# Nanobody mutations against a YlxR domain-containing protein from Chloroflexota

Target: MMSPKHIPLRTCVQCRQVKPKRELVRVVRSPQGTVEVDERGKAAGRGAYLCRNRVCWERALAGDRLGHALEIKISATDRERLAEYSCRFPAVEQEPADREKGERAAALAES

Starting nanobody, numbered sequentially like the target: QVQLQESGGGLVQAGGSLRLSCAASGSDLRIIAMGWYRQAPGKQRELLASISSYGETYYADSVKDRFTISRDNAKNTVYLQINSLKPEDTAVYYCNSKVKIGGYKFRDYWGQGTQVTVSS

Structure prediction before any mutation:
């Protein structure tokens, strides 16, 4: 429960921010060539990390950084599935309150 | 534009169950996921469960064994069965739908919320 102070750090492939591993999502190229979310971080294959916010996922799926990091052209089917996964995250980067204004942007969308 | 109508909230004793419903209506928007969130006083809104247009489900760890989301294939309606309710489940429960607006972008639509109150 209490996280140890030696939390592994990883870099988001899209925004290049360094964050604790638990604040990122690992996306993996499986041995079969599919690109999928690895929620537990234990799946075999080449991986890359993305922030838990929609902006990084939107940009990663529209651009080339994720595919280059995974050394694969991500299929349209895999891109769509990854996009649907990202809907669980806030629409804006919400880091600090997660704190910041991201929750307010989501809240504003509600209003 | 999507309109969401929630129902099924109310007062229930600890250990009881409720079934929440959320019907989506509106123009021919592409809804890619629907889900349930809750917010207790003084706390942040938390995602509880979601179901994609393809039927893939997600559950928060805090509710994984007690809550079940399902979808009515004939309508854009989702349900949240909430079992073994505890006083700490007391909150306003919100339905959400996510609509694709292009470029891997999504817009959230929210219901007005339905109160669930669990008495001990």
């Amino acid at each position: 429960m209490m996280s140890p102070k030696h939390i592994p750090l990883r870099t988001c492939v899209q925004c290049r921010q360094v964050k604790p591993k638990r604040e990122l999502v690992r996306v993996v190229r499986s041995p079969q060539g599919t690109v999928e979310v690895d929620e537990r971080g234990k799946a075999a294959g080449r991986g890359a990390y993305l922030c838990r916010n929609r902006v990084c996922w939107e940009r990663a799926l529209a651009g080339d950084r994720l595919g280059h990091a995974l050394e694969i052209k991500i299929s349209a089917t895999d891109r769509e599935r990854l996009a649907e996964y990202s809907c669980r995250f806030p629409a804006v980067e919400q880091e600090p309150a997660d704190r910041e204004k991201g929750e307010r942007a989501a809240a504003l969308a509600e209003s | 534009q999507v309109q969401l109508q929630e129902s099924g909230g109310g007062l229930v004793q600890a250990g009881g169950s409720l079934r929440l419903s959320c019907a989506a209506s509106g123009s021919d928007l592409r809804i890619i996921a629907m889900g349930w969130y809750r917010q207790a006083p003084g706390k942040q809104r938390e995602l509880l469960a979601s179901i994609s247009s393809y039927g893939e489900t997600y559950y928060a760890d805090s509710v994984k064994d007690r809550f079940t989301i399902s979808r009515d294939n004939a309508k854009n309606t989702v349900y949240l069965q909430i079992n073994s309710l505890k006083p700490e489940d007391t909150a306003v429960y919100y339905c959400n739908s996510k609509v694709k607006i292009g470029g891997y972008k999504f817009r959230d639509y929210w219901g007005q919320g339905t109160q669930v109150t669990v008495s001990s």

Nothing here is measured: all structures and effects on binding are model predictions.

(1) The first variant carries Tyr58→Leu in CDR2 with Tyr104→Arg and Asp108→Ile in CDR3. In the starting design, Tyr58 grazes target Arg88, Tyr104 rests on target Leu61, Ala62 and Arg79, and Asp108 forms a salt bridge with target Arg54. The variant falls far behind in the prediction, with no reliable pose. Lost aromatic packing and a lost charge pair could both contribute.

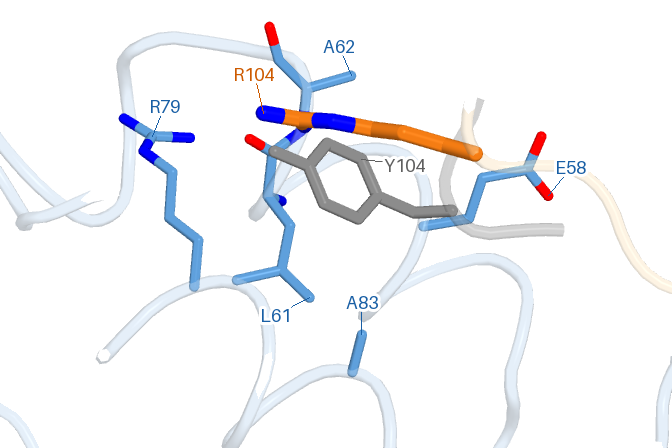
Tyr104→Arg (old side chain gray, new orange) overlaid on the earlier pose, near target Leu61, Ala62 and Arg79 (blue). Only one of the repeated predictions is pictured each time, with dashes for its possible hydrogen bonds; the text goes by what most predictions agree on, which may be fewer bonds.

(2) Tyr54→Arg, Lys105→Arg and Asp108→His alter a CDR2 contact with target Glu84, a CDR3 contact with target Glu58 and the salt bridge, respectively. This variant ranks far below the start, and the model cannot place it with confidence. Histidine lacks the negative charge that pairs with target Arg54, one possible cause.

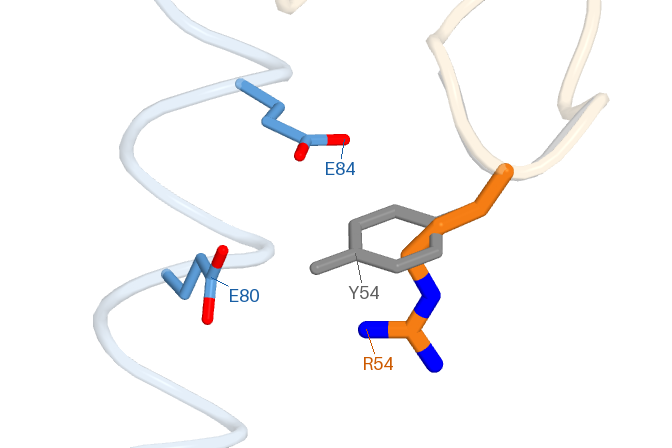
Tyr54→Arg overlaid on the earlier pose, with target Glu80 and Glu84.

(3) Ser53→Ala changes a CDR2 residue that only brushes target Glu84, while Asp108→Lys reverses the charge facing target Arg54. Binding is predicted to weaken greatly, and no dependable pose emerges. Repulsion between lysine and arginine is the likelier explanation.

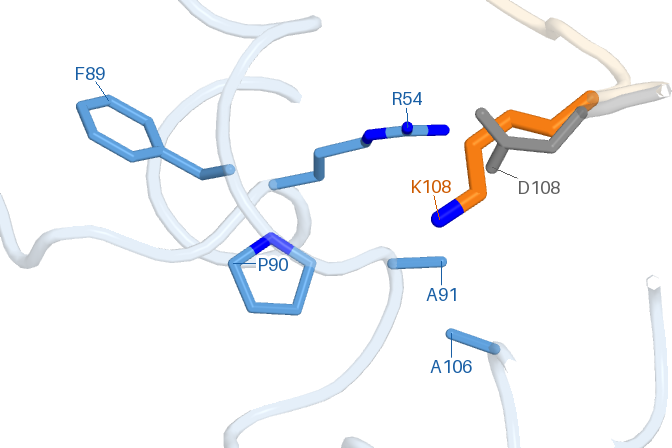
Asp108→Lys overlaid on the earlier pose, with target Arg54, Phe89, Pro90 and Ala91.

(4) Tyr104→Val and Phe106→Pro replace two CDR3 rings, the first lying on target Leu61, Ala62 and Arg79, the second on target Ala83 and Cys87. By the model, the variant is much less likely to bind, and its placement is uncertain. Smaller side chains probably leave this helical surface uncovered, and proline may also distort the loop.

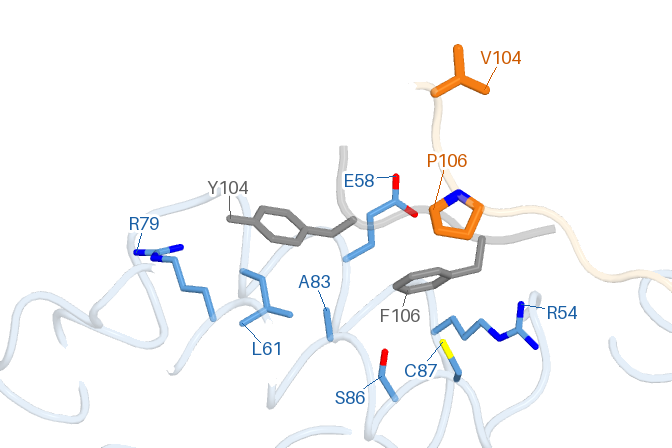
Tyr104→Val and Phe106→Pro overlaid on the earlier pose, with target Leu61, Arg79, Ala83 and Cys87.

(5) Ser53→Phe adds bulk at the light contact with target Glu84, and Tyr104→Arg replaces the ring beside target Leu61, Ala62 and Arg79. The pair ranks far lower, without a credible pose. Arginine probably suits this partly nonpolar, partly positive patch poorly, although crowding by the phenylalanine is also possible.

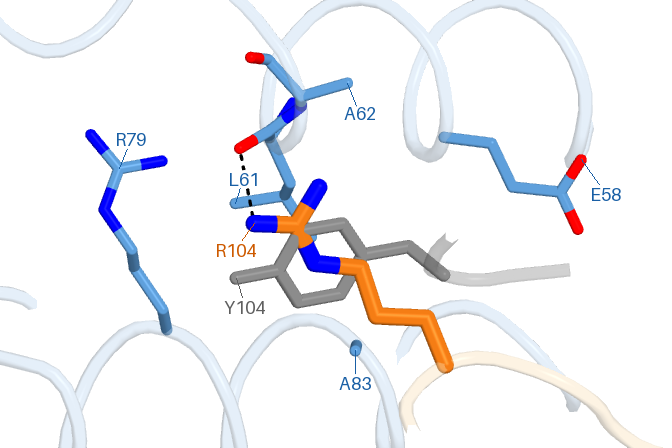
Tyr104→Arg, with target Leu61, Ala62 and Arg79.

(6) Tyr54→Arg and Glu56→Thr both lie in CDR2, where Tyr54 leans on target Glu84 and Glu56 has no lasting contact. The variant comes out ahead in the prediction and becomes the running best. Binder Arg54 keeps the Glu84 contact despite approaching positively charged target Arg81, and Thr56 stays clear of the target. A more positive loop may suit the nearby glutamates. The result also suggests that Tyr54→Arg was not the main problem in variant 2.

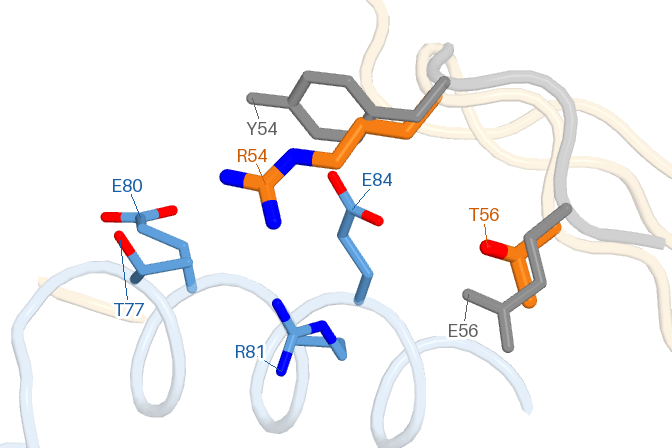
Tyr54→Arg and Glu56→Thr, with target Glu80, Arg81 and Glu84.

(7) Tyr58→Phe removes the hydroxyl from a ring that now sits against target Arg88. The variant ranks about level with the running best and is not kept. The pose shifts, but phenylalanine holds the same contact, so the hydroxyl appears dispensable.

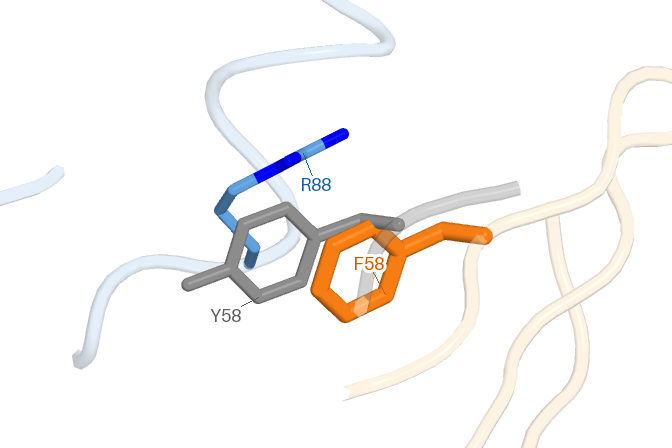
Tyr58→Phe, with target Arg88.

(8) Ile32→Arg changes a CDR1 contact with target Cys87, Tyr104→Gly removes the ring on target Leu61, Ala62 and Arg79, and Asp108→Tyr replaces the partner of target Arg54. Together they are predicted to weaken binding severely, leaving no trustworthy pose. With three contacts disturbed, the loss cannot be assigned to one.

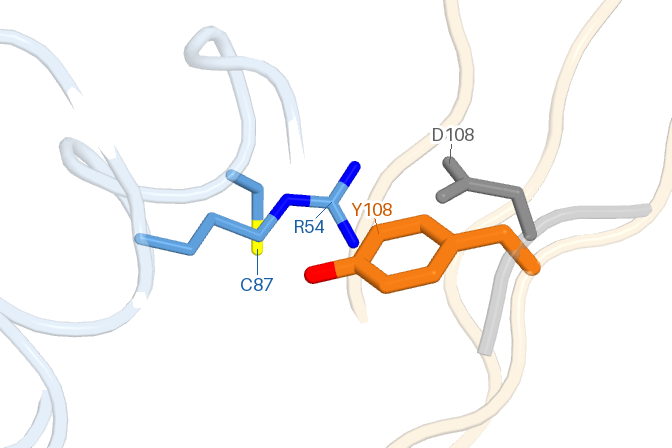
Asp108→Tyr overlaid on the earlier pose, with target Arg54 and Cys87.

(9) Lys100→Asp and Asp108→Trp replace CDR3 residues that form salt bridges with target Glu80 and Arg54, respectively. The variant ranks far lower, and the model settles on no pose. Both charge pairs are necessarily lost, and Asp100 may repel Glu80.

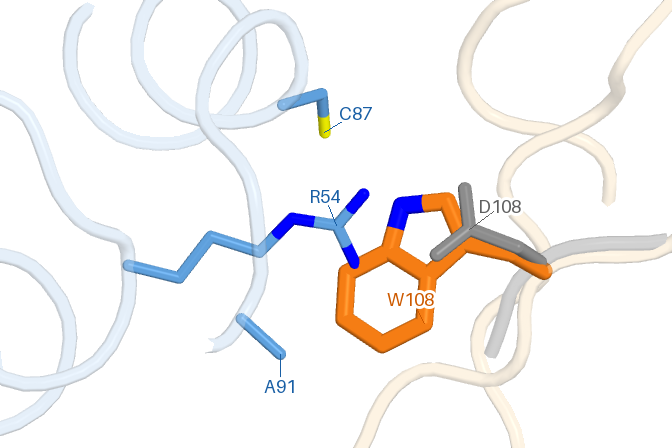
Asp108→Trp overlaid on the earlier pose, with target Arg54, Cys87 and Ala91.

(10) Tyr58→Leu, alone this time, puts a branched side chain in place of the ring on target Arg88. It comes out behind in the prediction. Leucine still touches Arg88, and the shifted pose brings binder Lys98 against target Arg54. A flat ring may meet arginine's planar end better than leucine does.

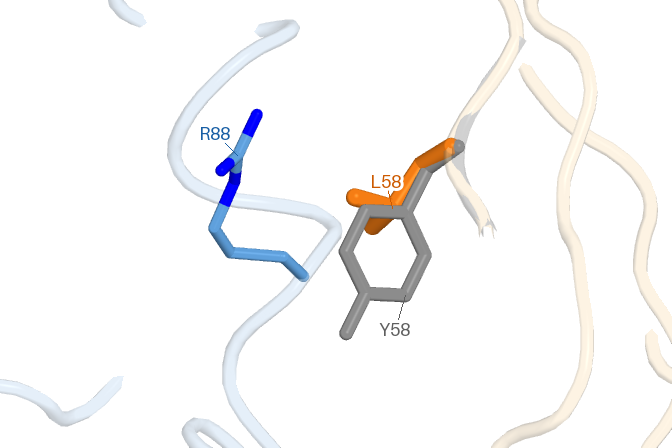
Tyr58→Leu beside target Arg88, with the old binder overlaid on the new pose.

(11) The next variant combines Ile32→Gln, Tyr58→Phe and Lys98→Tyr. Tyr58 contacts target Arg88, while Ile32 and CDR3 Lys98 both touch target Cys87, the lysine also lying near the like charge of target Arg54. Predicted binding is essentially unchanged, so the running best stays. In a shifted pose, Gln32 meets target Ala83 and Glu84, Phe58 retains Arg88, and Tyr98 lies on target Arg54 and Cys87. Binder Ala33, Tyr37 and Leu47 gain contacts while Lys105 and Phe106 lose some, and these changes may cancel.

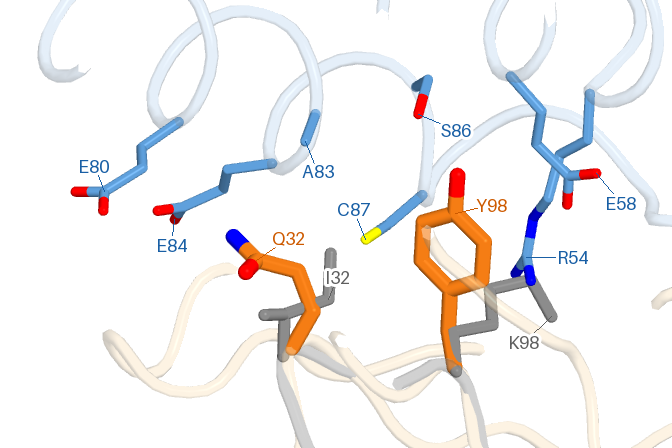
Lys98→Tyr and Ile32→Gln near target Arg54, Ala83, Glu84 and Cys87, with the old binder overlaid on the new pose.

(12) Tyr58→Asn replaces the ring on target Arg88, and Tyr104→Trp enlarges the one on target Leu61, Ala62 and Arg79. The pair is predicted to strengthen binding and becomes the running best. Asn58 adds a hydrogen bond to Arg88, and Trp104 lies on target Ala76, Arg79 and Glu80. As the pose shifts, binder Ile32 and Ala33 gain target Ala83 and Cys87, and framework Tyr37 hydrogen-bonds to the backbone of target Ala91. These gains apparently outweigh contacts lost by binder Lys105 and Phe106, though neither mutation can be credited alone.

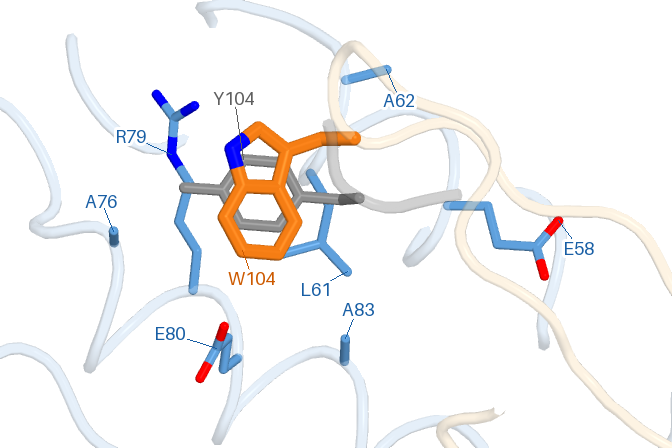
Tyr104→Trp, with target Leu61, Ala62, Ala76, Arg79 and Glu80.

(13) In CDR2, Ser50→Phe enlarges a residue that skims target Cys87 and Arg88, and Asn58→Glu replaces the hydrogen-bond partner of Arg88. The variant ranks lower. Both new side chains touch Arg88, and Glu58 of the binder forms a salt bridge with it but also nears negatively charged target Glu39. The pose shifts, and binder Ile32, Tyr37 and Leu47 lose contacts, which may cost more than the new ones return.

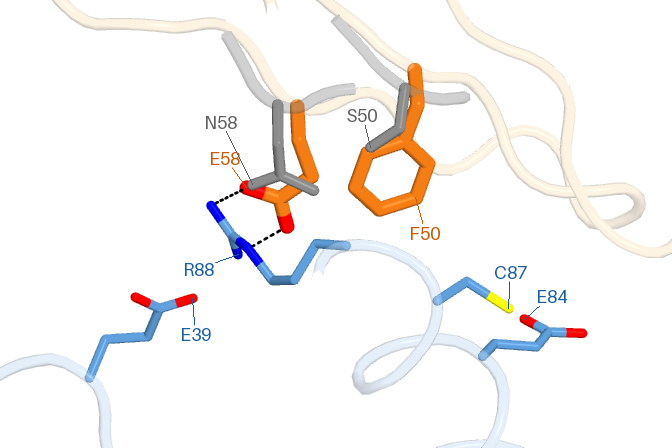
Asn58→Glu and Ser50→Phe, with target Glu39, Cys87 and Arg88.

(14) Asn58→Asp charges the residue bonded to target Arg88, and Trp104→Phe shrinks the ring on target Ala76, Arg79 and Glu80. By the model, this variant is far less likely to bind. Asp58 makes a salt bridge with Arg88, but Phe104 occupies the original tyrosine's site, and the contacts that binder Ile32, Ala33 and Tyr37 gained in variant 12 disappear. Tryptophan may help hold that pose, although the aspartate could also be responsible.

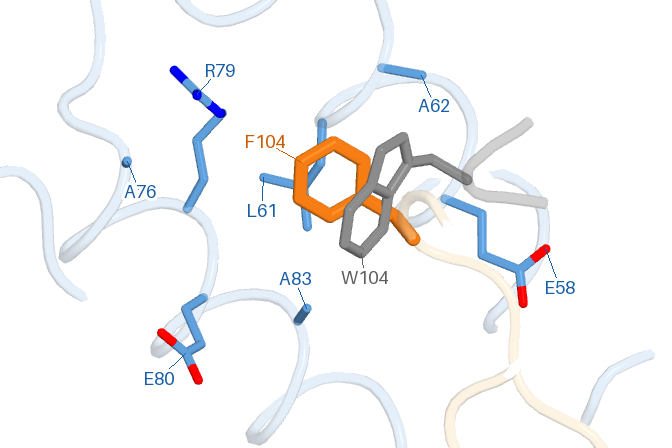
Trp104→Phe, with target Leu61, Ala62, Ala76, Arg79 and Glu80.

(15) Ile32→Trp enlarges the contact with target Ala83 and Cys87, while Asp108→Thr removes a charge that pairs with target Arg54 but lies near target Glu58. The variant comes out behind in the prediction. In a shifted pose, Trp32 rests on target Glu80 and Ala83, and Thr108 only grazes target Ala91. Binder Arg54 gains a salt bridge with Glu80, which apparently does not offset the lost bridge and altered packing.

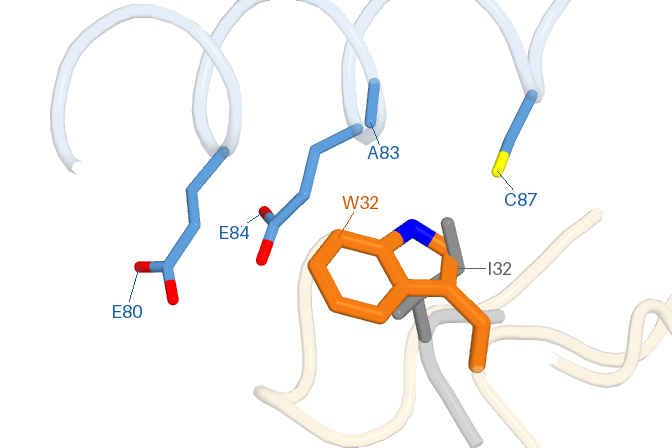
Ile32→Trp, with target Glu80, Ala83, Glu84 and Cys87.

(16) Lys98→Phe replaces a side chain that now forms a salt bridge with target Glu58, hydrogen-bonds to target Ser86 and touches target Cys87, but sits near target Arg54. This single mutation ranks higher and is carried forward. Phe98 lies against target Arg54, Glu58 and Cys87. Broader packing and relief of charge repulsion probably outweigh the two lost polar interactions.

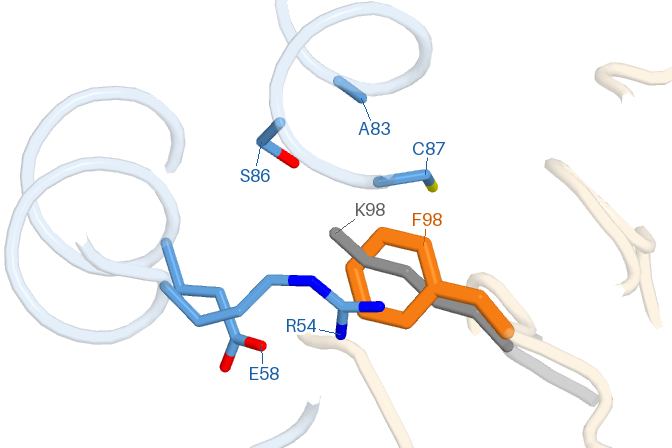
Lys98→Phe, with target Arg54, Glu58, Ser86 and Cys87.

(17) Arg30→Lys in CDR1 alters a salt bridge with target Glu80, Ser52→Thr in CDR2 alters a hydrogen bond to target Glu84, and Phe98→Tyr adds a hydroxyl to the ring on target Arg54, Glu58 and Cys87. The combination is predicted to strengthen binding and is kept. Lys30 preserves the bridge, Thr52 touches Glu84 without the hydrogen bond, and Tyr98 adds a hydrogen bond to target Glu58. That bond may explain the gain, but it is not isolated. Binder Asn58 loses its hydrogen bond to target Arg88, and Phe106 its contact with target Glu58.

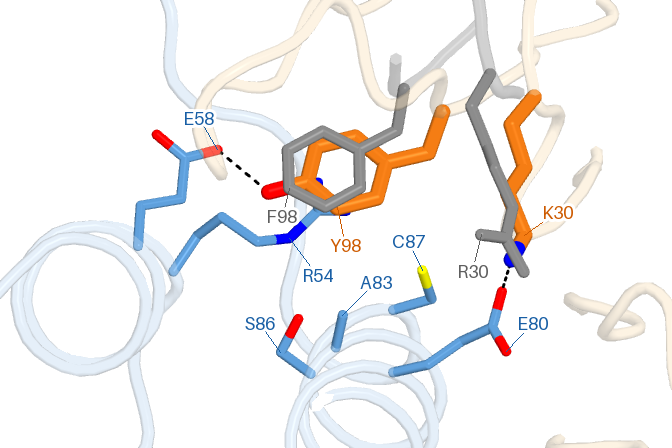
Phe98→Tyr and Arg30→Lys, with target Arg54, Glu58, Glu80 and Cys87.

Variant 17 is the overall best, ranking far above the start with a confidently predicted interface. It carries Arg30→Lys, Ser52→Thr, Tyr54→Arg, Glu56→Thr, Tyr58→Asn, Lys98→Tyr and Tyr104→Trp.

Final nanobody: QVQLQESGGGLVQAGGSLRLSCAASGSDLKIIAMGWYRQAPGKQRELLASITSRGTTNYADSVKDRFTISRDNAKNTVYLQINSLKPEDTAVYYCNSYVKIGGWKFRDYWGQGTQVTVSS

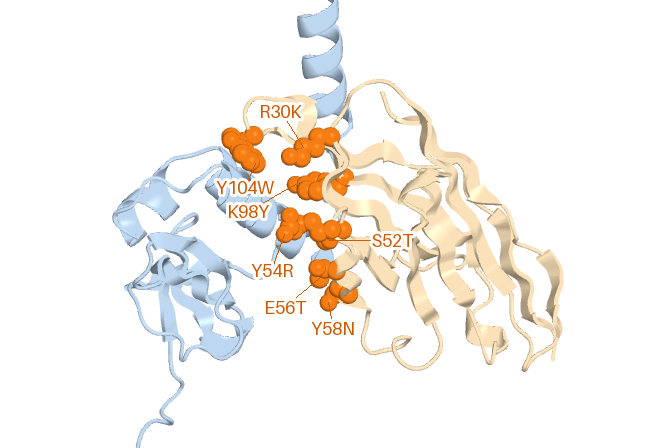
The final complex, with the target pale blue, the binder pale orange and side chains that differ from the start as orange spheres.

Against this target, the predictions favor aromatic CDR3 side chains on the helices: tryptophan at 104 over target Ala76, Arg79 and Glu80, phenylalanine at 106 over target Leu61 and Ala83, and tyrosine or phenylalanine at 98 between target Arg54, Glu58 and Cys87. They also favor Asp108 opposite target Arg54, since every variant lacking it ranks lower, although all carry other mutations.

Around this core, the favored design places a positive residue at 30 by target Glu80, Arg54 and Thr52 on target Glu84, and Asn58 on target Arg88. Its Ile32 and Ala33 cover target Ala83 and Cys87, while framework Tyr37, Leu47 and Trp110 meet the target loop at Pro90 and Ala91.

The predictions disfavor leucine at binder position 58 and, on evidence from combined mutations, acidic residues there, small or positive residues at 104, and proline at 106. An added salt bridge is no guarantee of better predicted binding when packing is lost elsewhere.